Replacing side chains on a minibinder against a cupin domain

The site on this cupin domain-containing protein from Bacteroidota mixed greasy side chains with charged residues and exposed backbone. A binder had to cover the nonpolar parts while supplying partners for any polar groups it took away from water. The starting design was a 93-residue minibinder.

Target sequence: MNTSTNEKGKITTRDFYQKATSPVVTIPENLIHHDVEQKDADFTEIARPPFFIADLPSKTMAVTVGTLQPAQQSGRHRHSYETIMYIIAGEGFTMIEDVKVDWKAGDAVYVPVWSWHYNVNTNQINMAKYVSCDNAPLLHAVGLAMFEPAP

Starting binder sequence: HPLTLEELAERAREVARELGEAGKVDAEEMRRSLERFIAEVREMARTGKRRLLMEIPFRTGDGRRLPLIRMSGSPEEILRNAIKSLRNLLAAN

Co-folded model of the target and the binder:
């Protein structure tokens, strides 16, 4: 709209900032994903227990729901995005490099960028369930999202 | 005018070829992986079925398999972001 000019006393950058309009809020149609854990949720085919990805229009954040059956563990991997896990149910641990992080329902776990990690359900009877939040969409948008499974 | 899906796919192919020519990736494996990826994007566009986890696997100079990773969004957005990822690989030393 308003253009910045740099000479002759015309419009300056300062004038532009003082006349800037408020941001316009755009509301996308899909604000909610009902029943994320339904069969039609996206899955990875290989090496890990199935995850359920929240299909929401976030540009910078992703949320997934993961489950581990009794005594199950996930595949070992690392990625360029960081992760925060919140444990909804059960008990177990996450190995992060050489650090064993024991957890139970109600705990939150931080998984650093590019750290080798995997999750283990130590309970022989009950399932474990957790929500993972990560910034993979942000890194994807800037071309820096990388994922490496262990050999 | 925004690029079409096919124009974006061709730009991705161009960068992947440059990666192979520069010796930064295994050229044949990158080509195969990219074509599978493009085929998935086309299918998503054709059917409207969403894929929330996509990847482009490739080999590094030491032979490890390292995917370009976890893309979601519209078919065009996915390809634009893939091109960005491939360009970052090309620019890296």
């Amino acid at each position: 709209m308003n253009t910045s000019t740099n000479e002759k006393g015309k419009i300056t950058t300062r004038d532009f900032y003082q006349k800037a309009t408020s941001p316009v809020v755009t509301i996308p149609e899909n604000l909610i994903h009902h029943d994320v854990e339904q069969k039609d949720a996206d899955f990875t085919e290989i090496a890990r227990p199935p995850f359920f990805i929240a299909d929401l229009p976030s540009k910078t954040m992703a949320v997934t729901v993961g489950t581990l059956q009794p005594a199950q563990q996930s595949g070992r991997h690392r990625h360029s995005y960081e992760t925060i896990m919140y444990i909804i149910a059960g008990e177990g641990f996450t190995m992060i490099e050489d650090v064993k992080v024991d957890w139970k329902a109600g705990d939150a776990v931080y998984v650093p960028v590019w750290s080798w990690h995997y999750n283990v359900n130590t309970n022989q009877i009950n399932m474990a369930k957790y929500v993972s939040c990560d910034n993979a969409p942000l890194l994807h948008a800037v071309g820096l999202a990388m994922f490496e499974p262990a050999p | 005018h925004p690029l079409t899906l096919e124009e974006l796919a061709e730009r991705a192919r161009e960068v992947a070829r440059e990666l192979g020519e520069a010796g930064k990736v295994d050229a044949e494996e990158m080509r195969r992986s990219l074509e599978r990826f493009i085929a998935e994007v086309r299918e998503m566009a054709r059917t409207g079925k969403r894929r929330l986890l996509m990847e482009i696997p490739f080999r590094t100079g030491d032979g490890r398999r390292l995917p370009l990773i976890r893309m979601s969004g519209s078919p065009e957005e996915i390809l634009r972001n893939a091109i960005k990822s491939l360009r970052n690989l090309l620019a890296a030393n």

All structures and outcomes here came from computational predictions assessed at the interface, and none was measured.

Initially, the binder's second strand lay against target Y81, H140 and M146, and its third helix covered target H140 to G143. In a loop, binder R50 formed a salt bridge with target D55. Each trial was compared with the parent sequence, meaning the best design up to that point.

With R70L, the binder was predicted to hold the target far less firmly. In the second strand, arginine had packed on target Y81 and hydrogen-bonded to it. Leucine kept the packing and gained a backbone hydrogen bond to target H140, but could not bond to the tyrosine, and binder I69 lost target M146. Those losses probably mattered in this arrangement of the strand.

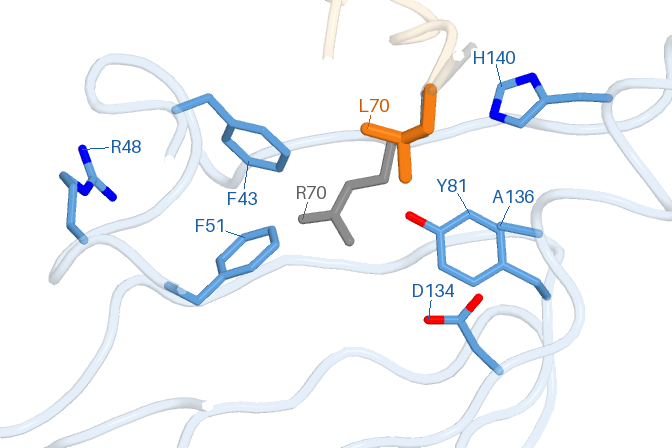
R70L near target Y81 and H140, with the old side chain gray, the new one orange and target residues blue. Only one of the repeated predictions is pictured each time, with dashes for its possible hydrogen bonds; the text goes by what most predictions agree on, which may be fewer bonds.

P67I left the design a stronger predicted binder and became the parent sequence. Proline, in the second strand, had only grazed the target, whereas isoleucine packed on target F147 and made a backbone hydrogen bond with it. Proline lacks an amide hydrogen, so removing it plausibly helped the two strands pair. Nearby, binder L66 gained target M146, M71 gained target A136, and R70 switched its hydrogen bond from target Y81 to H140.

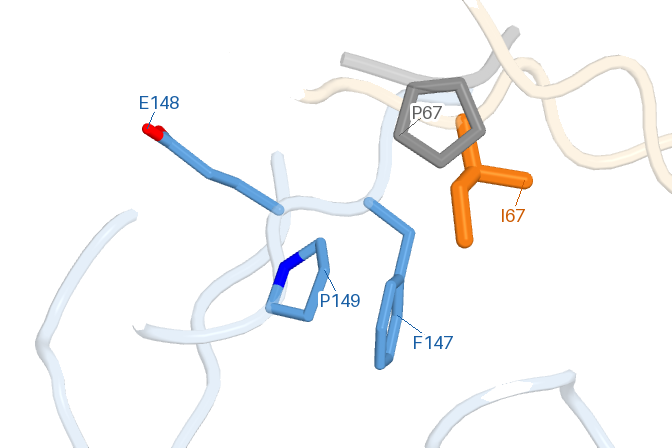
P67I beside target F147, E148 and P149.

For R50F/R64K/N81H, predicted binding worsened greatly. Phenylalanine gave up the loop's salt bridge to target D55. Lysine, in the second strand, lost the salt bridge to target E148 yet stayed near the like charge of target R78. Histidine, in the third helix, retained the hydrogen bond to target H140. The missing ion pairs were a plausible cause, though no replacement was isolated.

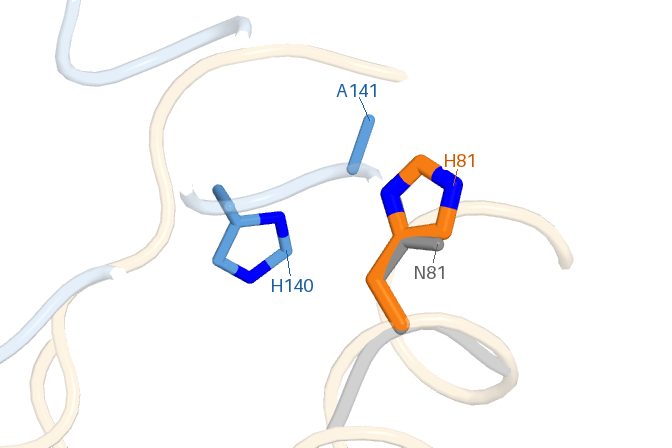
N81H beside target H140 and A141.

Relative to the parent sequence, L68F seemed to leave predicted complex formation about the same. Both side chains packed on target M146 from the second strand, and the ring found no additional partner. Leucine stayed.

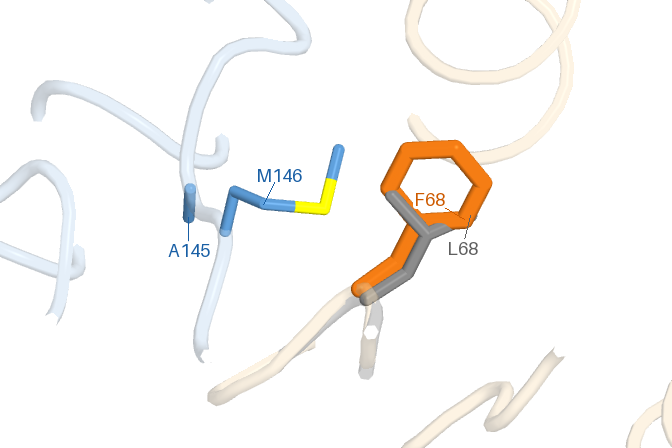
L68F beside target A145 and M146.

The short version for I69L/N81K/N88Y was likely worse binding. Leucine still packed on target F147 and reached Y81, but the strand's backbone hydrogen bond to target A145 disappeared. In the helix, lysine lost the hydrogen bond to target H140, and tyrosine traded bonds to the backbone of target V142 and G143 for packing on L144. Together, the replacements appeared to sacrifice polar pairing that packing did not repay.

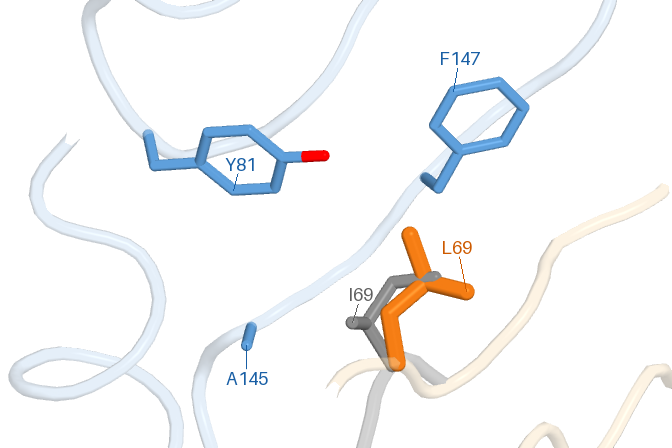
I69L among target Y81, A145 and F147.

N81Q against the parent sequence was a predicted tie, so asparagine remained. Glutamine offered the same amide on a longer arm, and it likewise packed on target H140 and hydrogen-bonded to it.

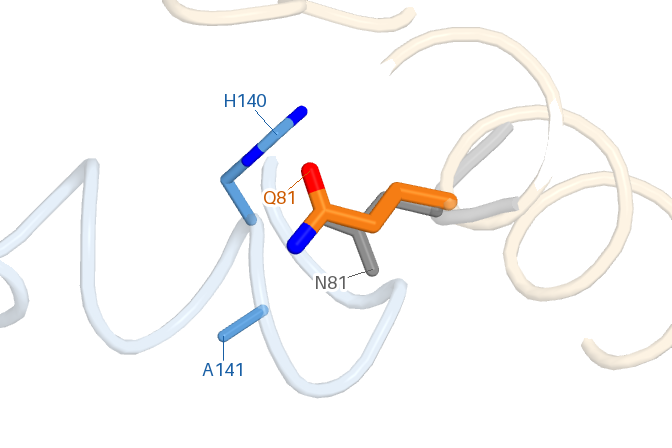
N81Q beside target H140 and A141.

With R50T/L53A/R70E, the modelled hold on the target was much weaker. Threonine lost the salt bridge to target D55, and alanine, in the first strand, lost leucine's packing on target T44 and F51. Glutamate bonded to target Y81 where arginine had bonded to H140. The whole binder shifted, making individual contributions hard to separate.

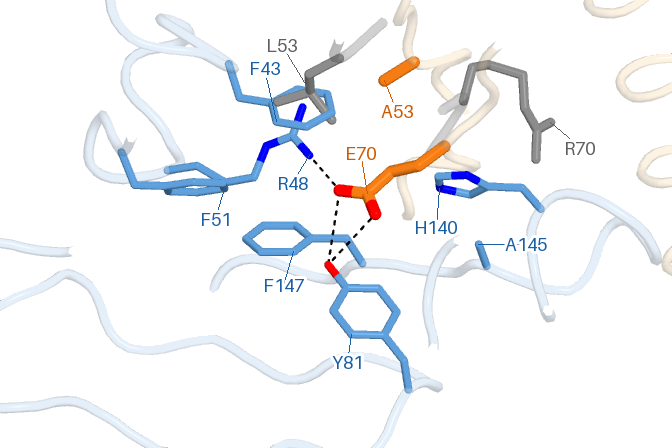
R70E and L53A with target F43, F51, Y81 and H140.

L52P/L68I/R70L made for a stronger predicted binder and became the parent sequence. In the loop, proline kept contact with target I53 but not D55. Isoleucine still packed on target M146, and leucine packed on target H140 without arginine's hydrogen bond. Binder L53 moved from target T44 to I53, and M71 gained a backbone hydrogen bond to target H140.

R70L had been costly on its own in the starting design. By now, however, arginine had already left target Y81, which may have made it easier to replace. The accompanying replacements could also have compensated, so the gain belonged to the set.

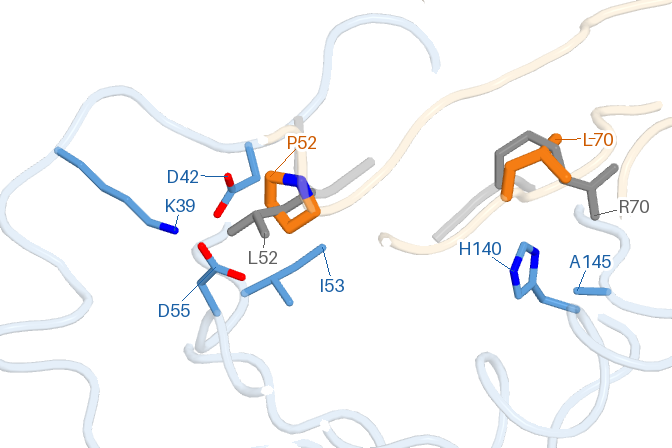
L52P and R70L with target I53, D55 and H140.

The computed consequence of L53Y was that binding held steady. Tyrosine covered target F43 and I53 just as leucine had, with no new partner for its hydroxyl, and it was not carried forward.

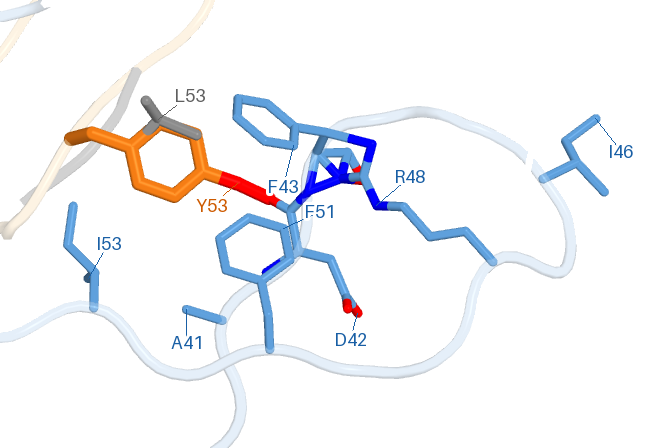
L53Y near target F43 and I53.

Compared with the parent sequence, L66S was predicted to strongly disfavor the complex. Leucine had packed on target M146 and E148 from the second strand, and the small, polar serine covered neither. The binder shifted, the backbone bond to target F147 passed from binder I67 to S66, and binder R64 lost its salt bridge to target E148. Nonpolar bulk here apparently helped keep the strand in register.

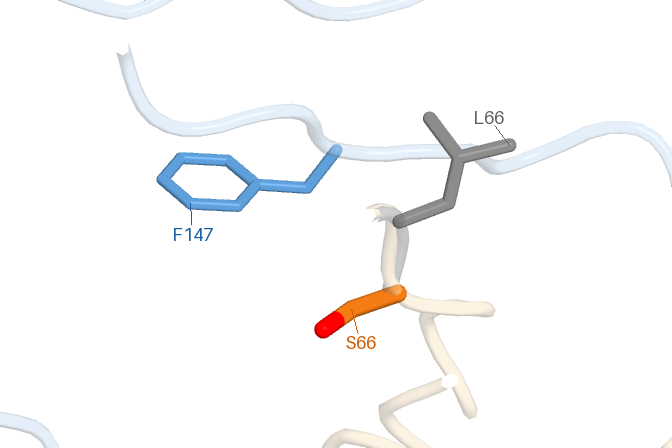
L66S near target F147, with the old binder laid onto the new pose.

In short, F58E likely meant much worse binding. Phenylalanine had reached from the first strand to target M146, while glutamate made no lasting contact. Binder I68 also lost M146, and P52 and L53 lost target I53, despite a new salt bridge from binder R51 to target D55. A charge in place of the ring probably disrupted the nonpolar cluster around the methionine.

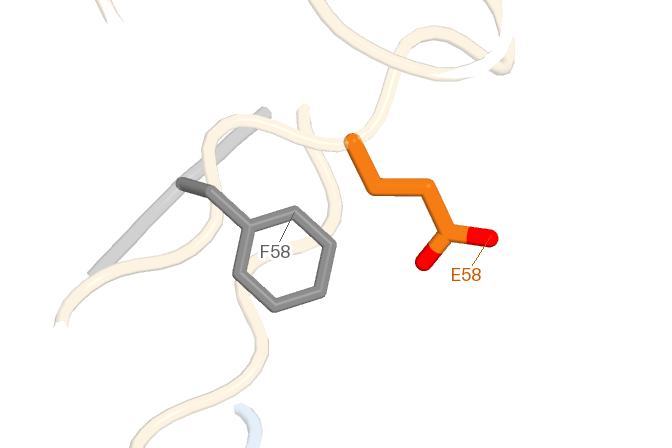
F58E with the old binder laid onto the new pose and no target residue close enough to draw.

Between L66F and the parent sequence, the prediction was a draw, and leucine was kept. Phenylalanine preserved the packing on target M146 and E148 that serine had lost, suggesting that either large hydrophobic side chain would serve.

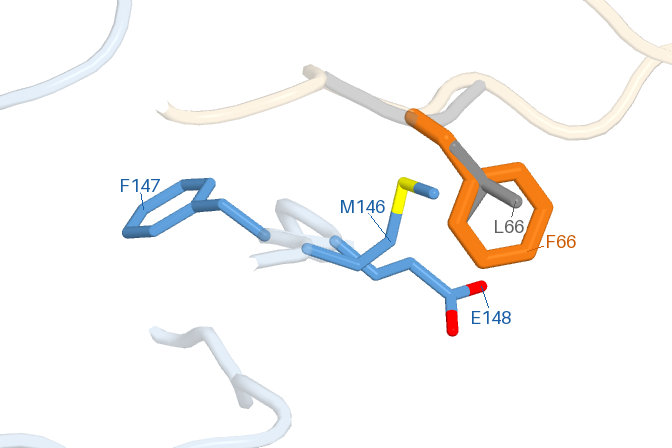
L66F beside target M146, F147 and E148.

With I67V, the binder was expected to hold the target about as firmly. Valine, also beta-branched and suited to strands, kept both the packing and the backbone bond with target F147. Isoleucine's extra carbon seemed dispensable, though it stayed.

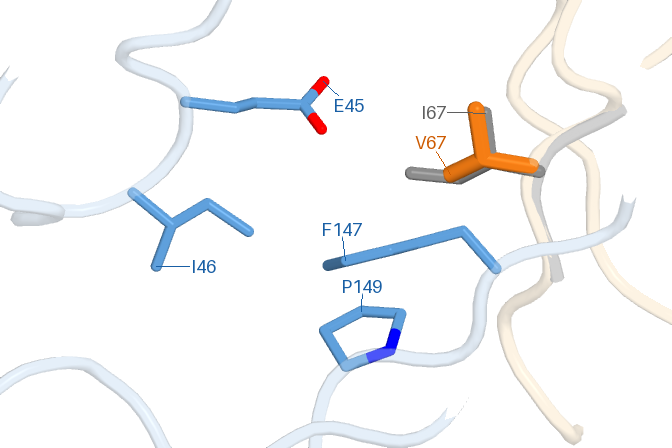
I67V near target I46, F147 and P149.

R65H left an equally good binder in the model and was not adopted. Arginine, in the second strand, had only brushed target E148 and P149. Histidine packed on P149, but this contact brought no evident benefit.

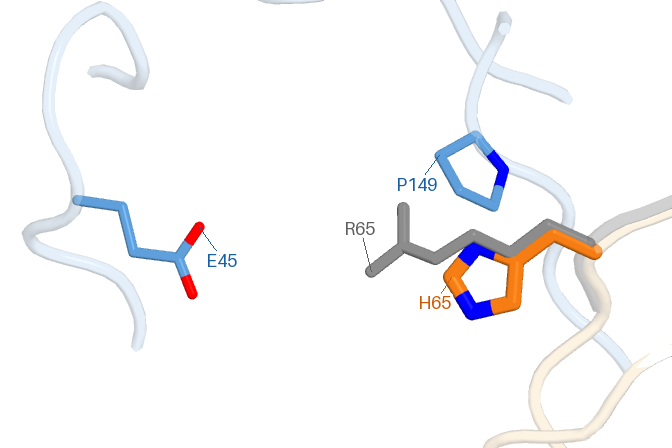
R65H near target E45 and P149.

Under R65K/I69W/M71D, predicted binding deteriorated sharply, and the binder could not be placed reliably. In the parent sequence, R65 was marginal, but I69 packed on target A145 and F147, and M71 on target A136, P137 and H140. A bulky indole and a carboxylate may have fitted these surfaces poorly, although there were no trustworthy new contacts to confirm this.

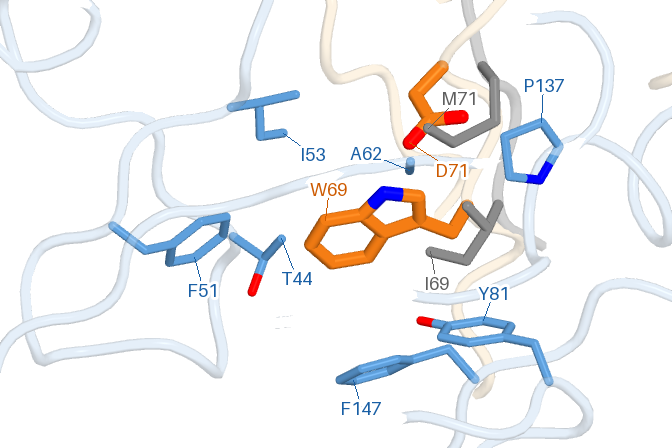
I69W and M71D in an uncertain placement near target Y81, P137 and F147.

Relative to the parent sequence, E77D appeared to leave the modelled association unaffected and was not retained. Glutamate, in the third helix, had scarcely reached target K59, so the shorter aspartate gave up little by making no stable contact.

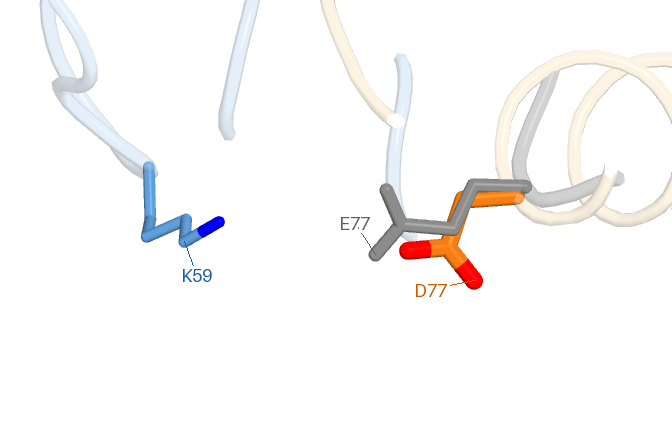
E77D near target K59.

The verdict on L53I was likely no change in binding, and leucine stayed. The binder's new isoleucine kept contact with target I53 but lost target F43, suggesting some latitude in how this patch was covered.

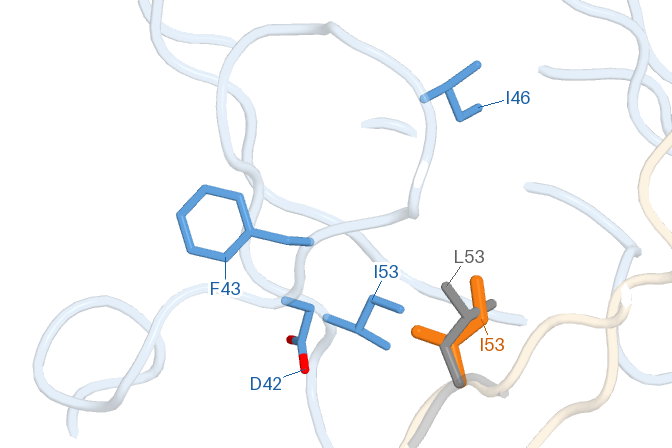
Binder L53I near target F43 and I53.

The best design overall carried L52P/P67I/L68I/R70L. Its interface was confidently modelled, and it was predicted to bind far better than the starting design.

Final binder sequence: HPLTLEELAERAREVARELGEAGKVDAEEMRRSLERFIAEVREMARTGKRRPLMEIPFRTGDGRRLIIILMSGSPEEILRNAIKSLRNLLAAN

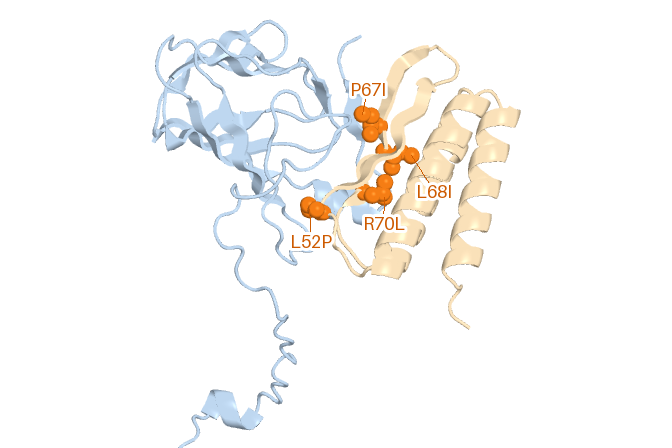
The final complex, with the target pale blue, the binder pale orange and side chains that differ from the start shown as orange spheres.

The predictions favored a binder whose second strand paired with the target backbone, through position 67 to target F147 and position 69 to target A145. Isoleucine or valine suited 67, and isoleucine remained the supported choice at 69. Around target M146, they favored hydrophobic side chains: phenylalanine at binder 58, leucine or phenylalanine at 66, and a large nonpolar residue at 68. Leucine, isoleucine or tyrosine at binder 53 covered target I53, while binder M71 covered target A136, P137 and H140.

The favored polar contacts were an amide at binder 81 for target H140, binder N88 for the backbone of target V142 and G143, and binder R64 for target E148, although the last two were changed only in combinations. Binder positions 65 and 77 tolerated the single replacements tried, and leucine at 70 depended on its context. The clearest things to avoid, by these predictions, were proline at 67, a small polar residue at 66 and a negative charge at 58.